A tryptophan near the C-terminus was the landmark of this site on Sigma-70 region 4 from Sporolituus thermophilus, offering a broad aromatic face to a 79-residue minibinder. Every structure and binding change described here was computed, and none was measured.

Target: MLTLKGYGKVRIDEIFQEKISESERMQAQKSLCRALDEYLSYIEAQIVKMRYGLAGARPATVAEVAEKLGLEPREVKMAELVALQKMGSSQFAEKVREAWKNDEENA

Starting binder: SDQLLFALVDAFIEKGNIEGVSLLARIVAGMFGSEDEFKEFAEFLNEYREDLNDEEKELVDFLIKELIKRFQERQKKSQ

The predicted pose of the binder on its target:
């Protein structure tokens, strides 16, 4: 079960009063990418990372991803659809939360 | 872990990455266990939003809209 109860007023004050650093933003993106690698196939994870700009580059079009990976655009679209369906599950949300907990412990 | 969630939100908003915002909405909606948790997060986003420029505010509004949509879709499947 996901809970955001620690989210409250203290968290809001921290965000308003403390500027989130570039290092923190990069770490959050890395943690998300690790969850993708663990939950999706290699190709699915690569497609999502490029299509949604998760690795520092801006989002790529279907055509750009297809060219880079040597796939047909239809194959990219289908793999993306499957990946997004997998990512809408509570199991994936748990993986993301676990990745974030581990990164906090190792930092 | 909540700090990294906020950092991810900020990363996509700061970059103007609407595609990333849409993806984030899908992920975060799966994290809510109840409507109350969703409302708390939406209230946070509204407060975060207040000091942003107009373009960033539009992205936050889009995020909230997508969260509502995804949370409602999840609730239907669980029924």
């Amino acid at each position: 079960m996901l809970t955001l109860k620690g989210y409250g007023k203290v968290r809001i004050d921290e965000i308003f009063q403390e500027k989130i650093s570039e290092s923190e933003r990069m770490q959050a993106q890395k943690s998300l990418c690790r969850a993708l690698d663990e939950y999706l196939s290699y190709i699915e994870a690569q497609i999502v990372k490029m299509r949604y700009g998760l690795a520092g580059a801006r989002p790529a079009t279907v055509a750009e991803v297809a060219e880079k990976l040597g796939l047909e655009p239809r194959e990219v679209k289908m793999a993306e659809l499957v990946a997004l369906q997998k990512m809408g599950s509570s199991q994936f949300a748990e993986k993301v939360r676990e990745a974030w907990k581990n990164d906090e412990e190792n930092a | 872990s909540d700090q990294l969630l906020f950092a991810l939100v900020d990363a996509f908003i700061e970059k103007g990455n609407i595609e990333g915002v849409s993806l984030l909405a899908r992920i975060v909606a799966g994290m809510f266990g109840s409507e109350d948790e969703f409302k708390e997060f939406a209230e946070f986003l509204n407060e975060y939003r207040e000091d942003l420029n107009d373009e960033e505010k539009e992205l936050v509004d889009f995020l909230i809209k997508e969260l509502i949509k995804r949370f409602q879709e999840r609730q239907k499947k669980s029924q």

The binder's first helix lay against target W100, A28 and R25, its second against target Y52, M87 and F92, and its third against target Y7, I12 and I15. Each design was built on the best one so far, the baseline.

The first design combined L5F, E19D and F41W. Binder L5 had touched target W100, E19 target Y52 and P59, and F41 target Y7. Predicted recognition of the target was poorer than in the baseline. Neither larger ring kept a steady contact, and the shorter D19 reached only Y52, so any of the three could have contributed.

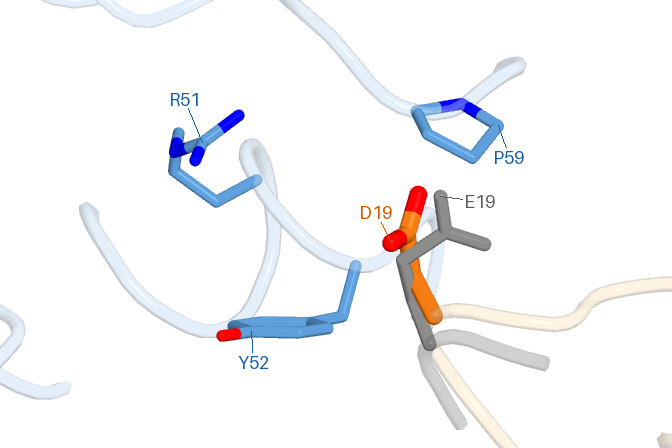
E19D beside target R51, Y52 and P59, with the old side chain gray, the new one orange and target residues blue. The close-ups each come from a single predicted structure, whose polar contacts are dashed; some don't hold up in repeat predictions, and the text doesn't count them.

E19Y and M31K changed that same glutamate and a methionine resting on target A93 and V96. Modelled affinity was greatly reduced. The binder could not be placed reliably, perhaps because lysine brought a charge to a nonpolar patch.

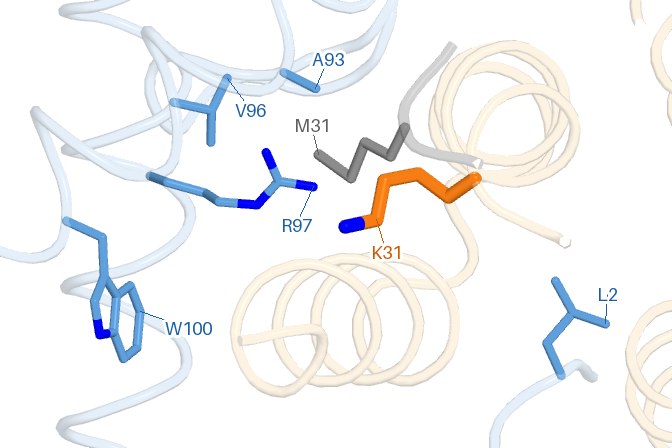
M31K with target L2, A93, V96, R97 and W100.

F6L and I27V trimmed two hydrophobic residues, the first against target I15 and the second against target L32, M87 and F92. Introducing them brought a decline in predicted binding. Binder L6 kept I15 and added target I20, but V27 held only F92, and binder L8 also lost L32. Thinner packing there plausibly outweighed the gains elsewhere, including a salt bridge from binder E14 to target R25.

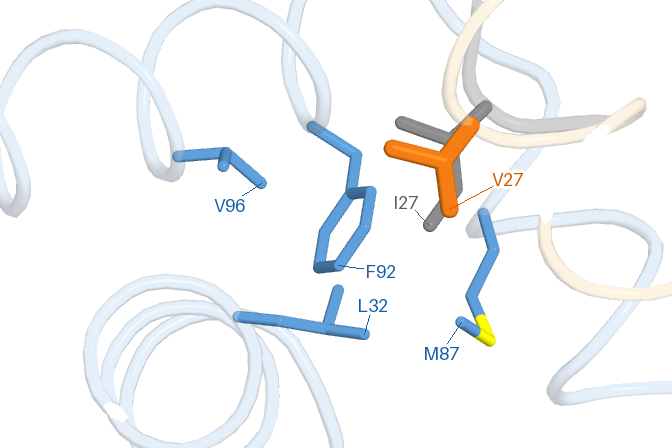
I27V with target L32, M87, F92 and V96.

F6G, F12L and M31H replaced side chains that met target I15, L54 and the A93/V96 patch, respectively. The computed outcome for engagement was a large loss, with no dependable binding mode. Glycine can loosen a helix and histidine is more polar than methionine, but neither effect was isolated.

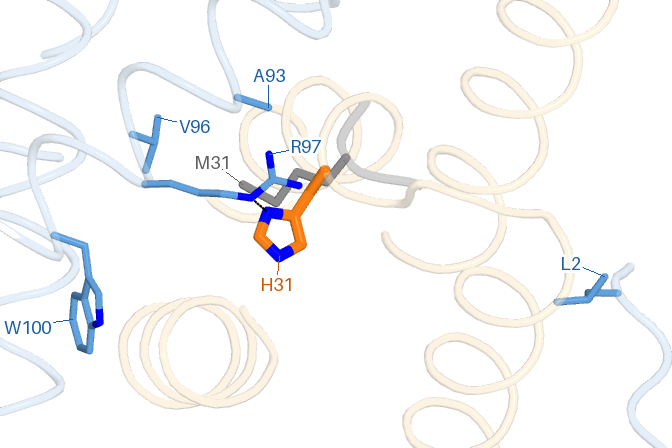
M31H with target L2, A93, V96, R97 and W100.

F12V shrank the residue on target L54, while E40Y replaced a glutamate that grazed target L4, K5 and Y7. Put simply, this binder was predicted to stick far less tightly. Its placement was uncertain, although a short, branched valine may have covered L54 poorly.

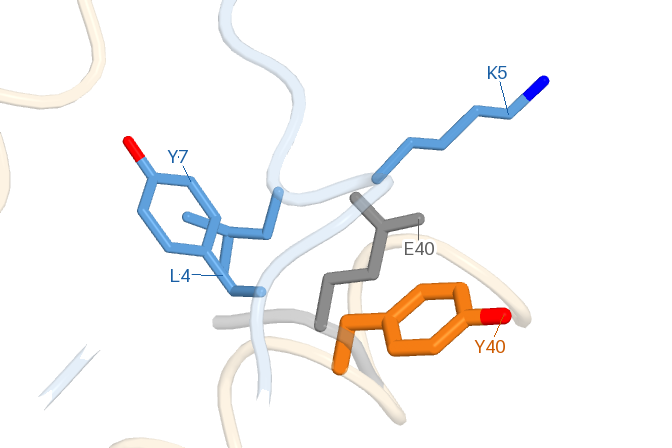
E40Y with target L4, K5 and Y7.

L5A, L8M and L23D removed three leucines. Binder L5 had touched target W100, L8 target A28, Q29, L32 and W100, and L23 target Y52, L54 and M87. Modelled recognition was far poorer than in the baseline, and no trustworthy complex emerged. Placing aspartate's charge among hydrophobic side chains was one likely cost.

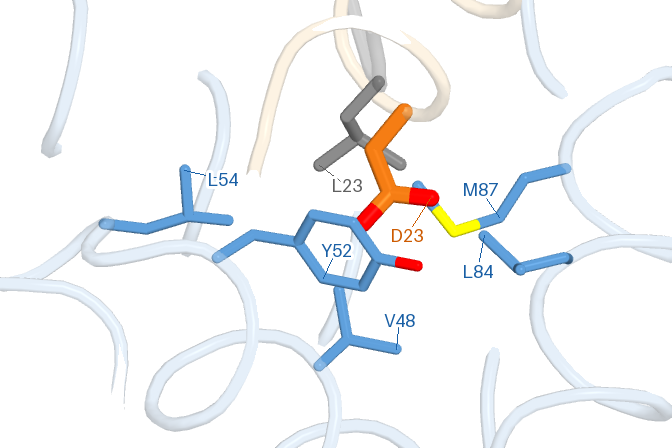
L23D, laid onto the baseline's pose, with target V48, Y52, L54, L84 and M87.

S1Y, E40R and Y48K altered the rim, where binder S1 brushed the target around W100, E40 around K5, and Y48 at F16. Predicted affinity fell sharply, and the binder had no clear position. Such light original contacts did not explain the loss.

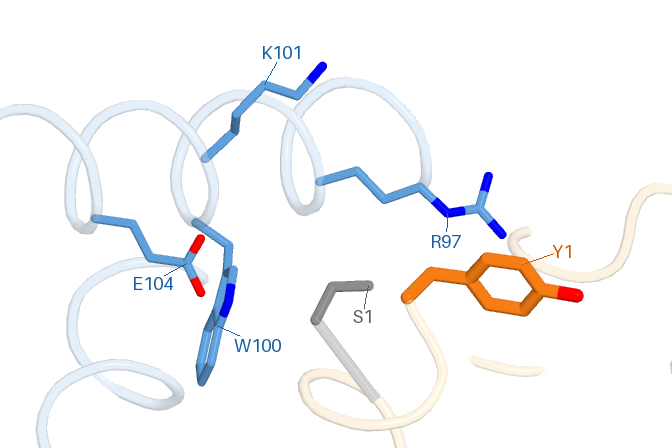
S1Y with target R97, W100, K101 and E104.

D10E lengthened an aspartate that touched target I20 and formed a salt bridge with target R25. With it came F32M and F41H, replacing rings on target L4 and Y7. The result was a steep decline in computed binding, without a reliable structure. The charge was preserved, so altered reach or lost hydrophobic packing may have mattered.

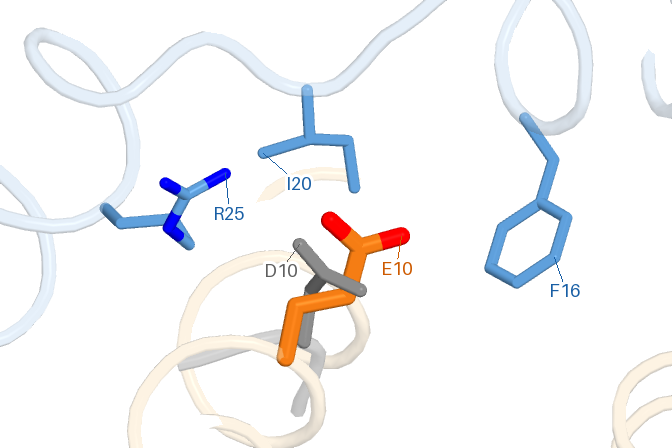
D10E with target F16, I20 and R25.

I27Y, E47D and Y48H came together. Binder I27 had sat among target L32, M87 and F92, E47 had touched target I12 and F16, and Y48 had skimmed F16. The predicted outcome for engagement was a heavy loss. The complex was poorly defined, leaving crowding by tyrosine as only a possible cause.

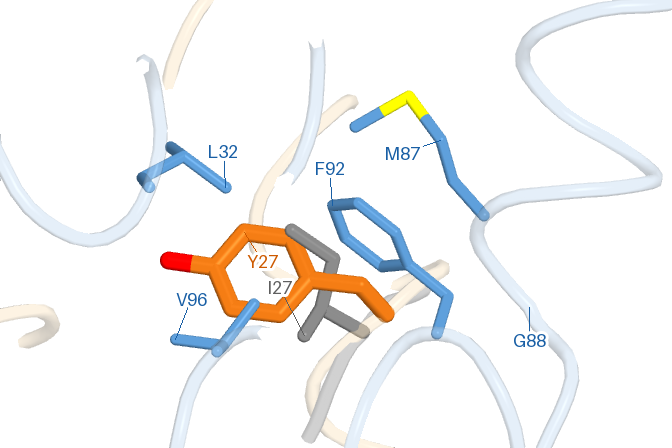
I27Y with target L32, M87, G88, F92 and V96.

D10K reversed the charge facing target R25, while G33K and E37D changed residues in faint contact with the target's N-terminus. This binder was expected to stick much less tightly. No convincing arrangement was found, and repulsion between the new K10 and target R25 was a reasonable suspect.

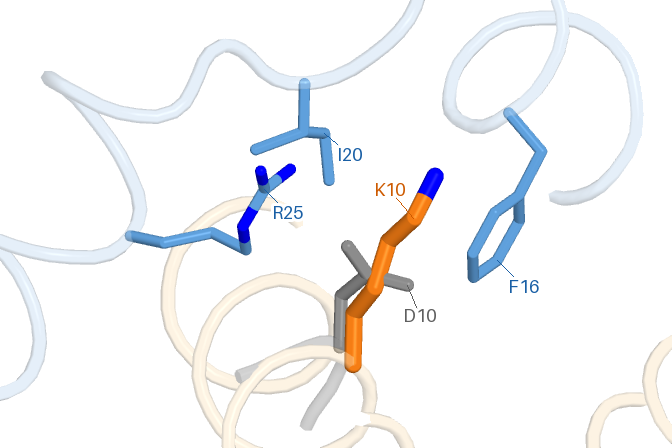
D10K with target F16, I20 and R25.

Q3R and M31F replaced a glutamine hydrogen-bonded to target E24 and the methionine on target A93 and V96. Predicted recognition was greatly improved, and this design became the baseline. The binder shifted, and its R3 formed a salt bridge with E24, touched target I20 and hydrogen-bonded to the backbone of target E18. F31 kept the methionine's partners and added packing and a backbone hydrogen bond to target R97. Binder L4 also reached R97, while R26 left target G88. Both charge pairing and a broader nonpolar face probably helped, though their shares could not be separated.

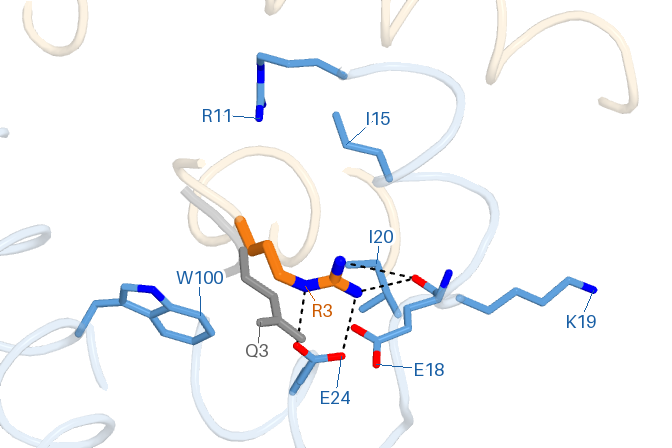
Q3R with target R11, I15, E18, K19, I20, E24 and W100.

E40K and Y48F followed on this baseline, where binder E40 formed a salt bridge with target R11 and Y48 grazed target F16. Modelled affinity was reduced. Neither new residue held a steady contact, and the broken charge pair seemed the likelier cause.

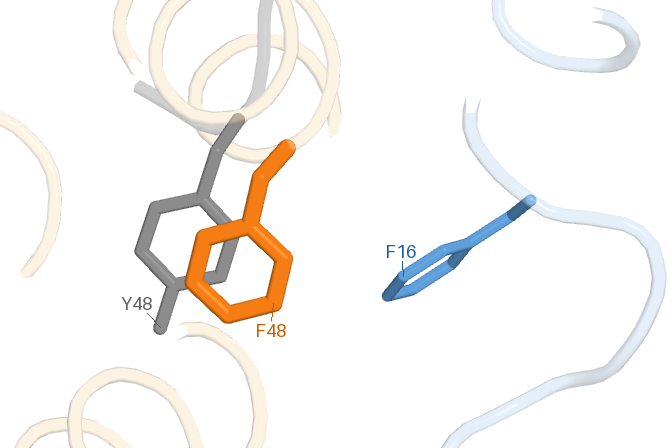
Y48F with target F16.

S1Y, A11Q and E35F included only one position in steady contact, binder A11 against target R25 and Q29. Introducing them gave a large decline in predicted binding. Q11 stayed on R25 and hydrogen-bonded to Q29, Y1 brushed target R97, and F35 found no lasting partner. Meanwhile binder D10 lost its packing on target I20 and L23 lost target L54, suggesting that the new hydrogen bond did not repay a disturbed fit.

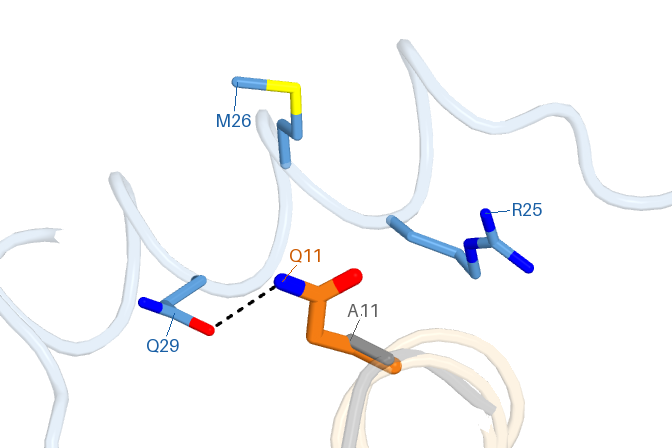
A11Q with target R25, M26 and Q29.

D2S and L23Y replaced an aspartate paired with target R97 and the leucine on target Y52, L54 and M87. The computed outcome for engagement was a large loss. Y23 kept those partners and added target L32, V48 and L84, but S2 made no salt bridge and binder F31 no longer lay against R97. The extra contacts may have reflected crowding, or the weakened hold on R97 may have dominated.

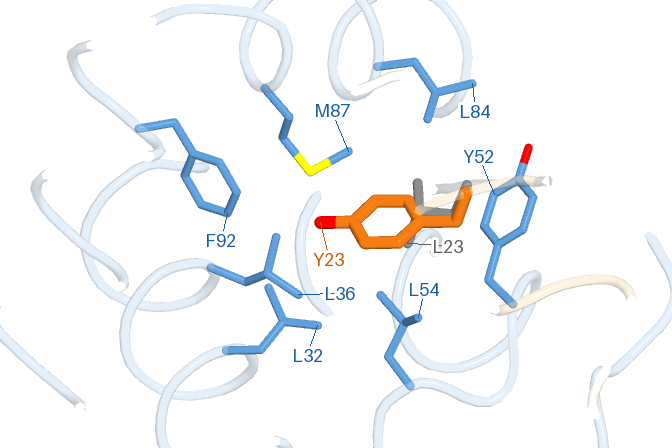
L23Y with target L32, L36, Y52, L54, L84, M87 and F92.

E47I and Y48F made the binder's third helix more hydrophobic where it touched target I12 and skimmed target F16. The binder was predicted to stick about as before, and neither mutation was kept. I47 stayed on I12 and F48 settled against F16, so extra nonpolar contact on this edge apparently offered little.

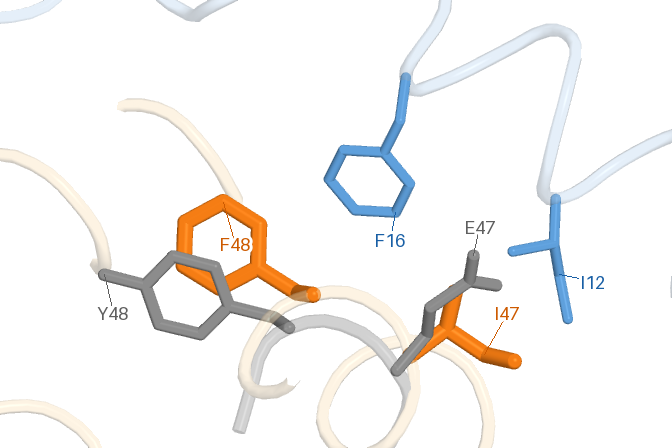
E47I and Y48F with target I12 and F16.

R3E and L4F changed the arginine paired with target E24 and a leucine against target A28, V96, R97 and W100. Modelled recognition was far poorer than in the baseline. The binder moved, its E3 lay near target E24 and E104, and F4 kept all the leucine's partners except R97. Repulsion between the acids was the most evident explanation, though the ring may have contributed.

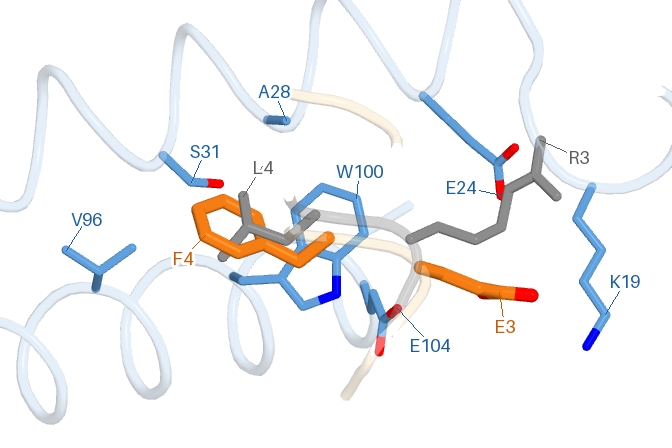
R3E and L4F with target K19, E24, A28, S31, V96, W100 and E104.

L4T, E40Y and F44L altered that same leucine, the partner of target R11, and a ring on target I15 and F16. Predicted affinity was reduced. In a shifted complex, binder T4 kept only W100 and added a hydrogen bond to target E104, Y40 traded its salt bridge for target Y7 and V10, and L44 held only I15. Binder L5 and F31 gained W100, but F31 lost its packing on target R97. The new contacts apparently did not compensate for the old.

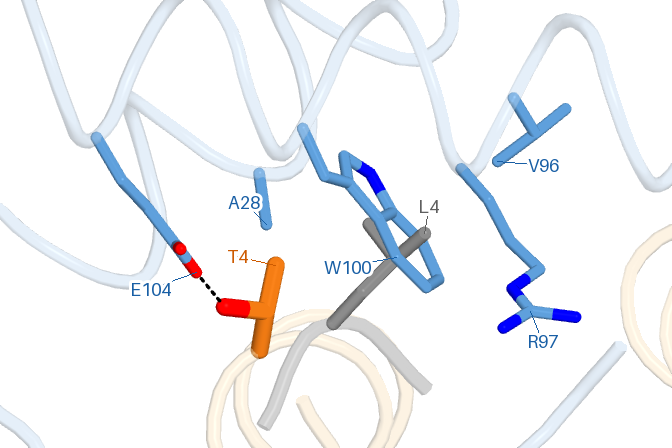
L4T with target A28, V96, R97, W100 and E104.

A11F, K15M and F44R replaced the alanine on target R25 and Q29, a lysine without a steady partner, and the ring on target I15 and F16. Introducing them brought an improvement in predicted binding, and all three entered the baseline. F11 kept the alanine's partners and reached target L54, M15 brushed target Y52 and G53, and R44 held no steady contact. Binder R26 regained target G88 and hydrogen-bonded to the backbone of target L84, while binder L4, D10 and E19 lost packing on target A28, R25 and Y52, respectively. The ring's reach to L54 plausibly helped, but it was not tested alone.

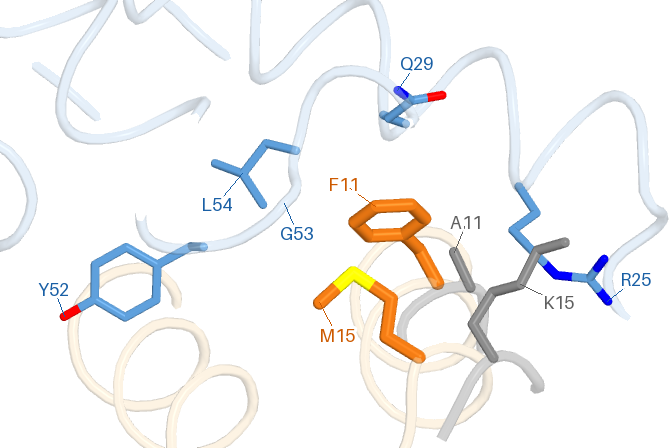
A11F and K15M with target R25, Q29, Y52, G53 and L54.

R26I and E58K replaced that arginine on target L84 and G88 and a fourth-helix glutamate with no steady contact. The computed outcome for engagement was essentially no change, so the baseline stood. I26 lay against target L84 and M87, K58 remained free, and binder N17 and E19 gained target P59. Nonpolar packing may have offset the lost hydrogen bond.

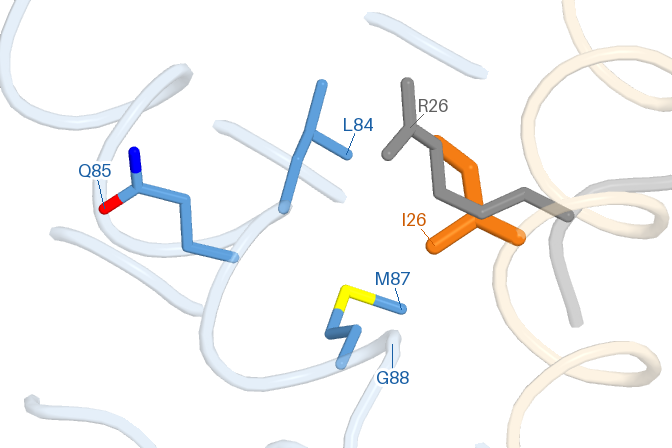
R26I with target L84, Q85, M87 and G88.

The best design carried Q3R, A11F, K15M, M31F and F44R. It had a confidently modelled interface and was predicted to bind far better than the start.

Final binder: SDRLLFALVDFFIEMGNIEGVSLLARIVAGFFGSEDEFKEFAERLNEYREDLNDEEKELVDFLIKELIKRFQERQKKSQ

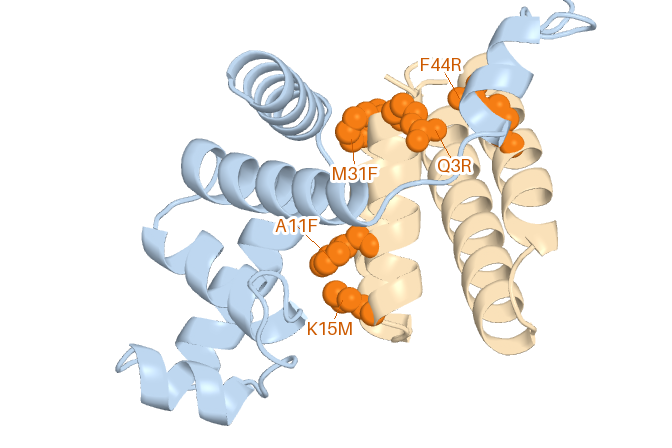
The whole final complex, with the target pale blue, the binder pale orange and side chains that differ from the start as orange spheres.

The predictions favored an interface carried by the binder's first two helices. Its hydrophobic center placed binder L4 on target V96, R97 and W100, L8 and F12 on target L32, F11 and F12 on target L54, and F31 on target A93, V96 and R97. Around target M87, leucine at binder position 23 and isoleucine at 27 fared best. Complementary charges flanked this center, with binder R3 facing target E24 and D10 facing target R25. Binder position 26 accepted arginine or isoleucine, and the third helix could spare its ring at 44.

The predictions disfavored designs with reversed charges at binder positions 3, 10 or 40, charged or more polar residues at 23 or 31, smaller side chains at 12 or 27, and tyrosine at 23 or 27. Because every design carried several mutations, each of these preferences remained an inference.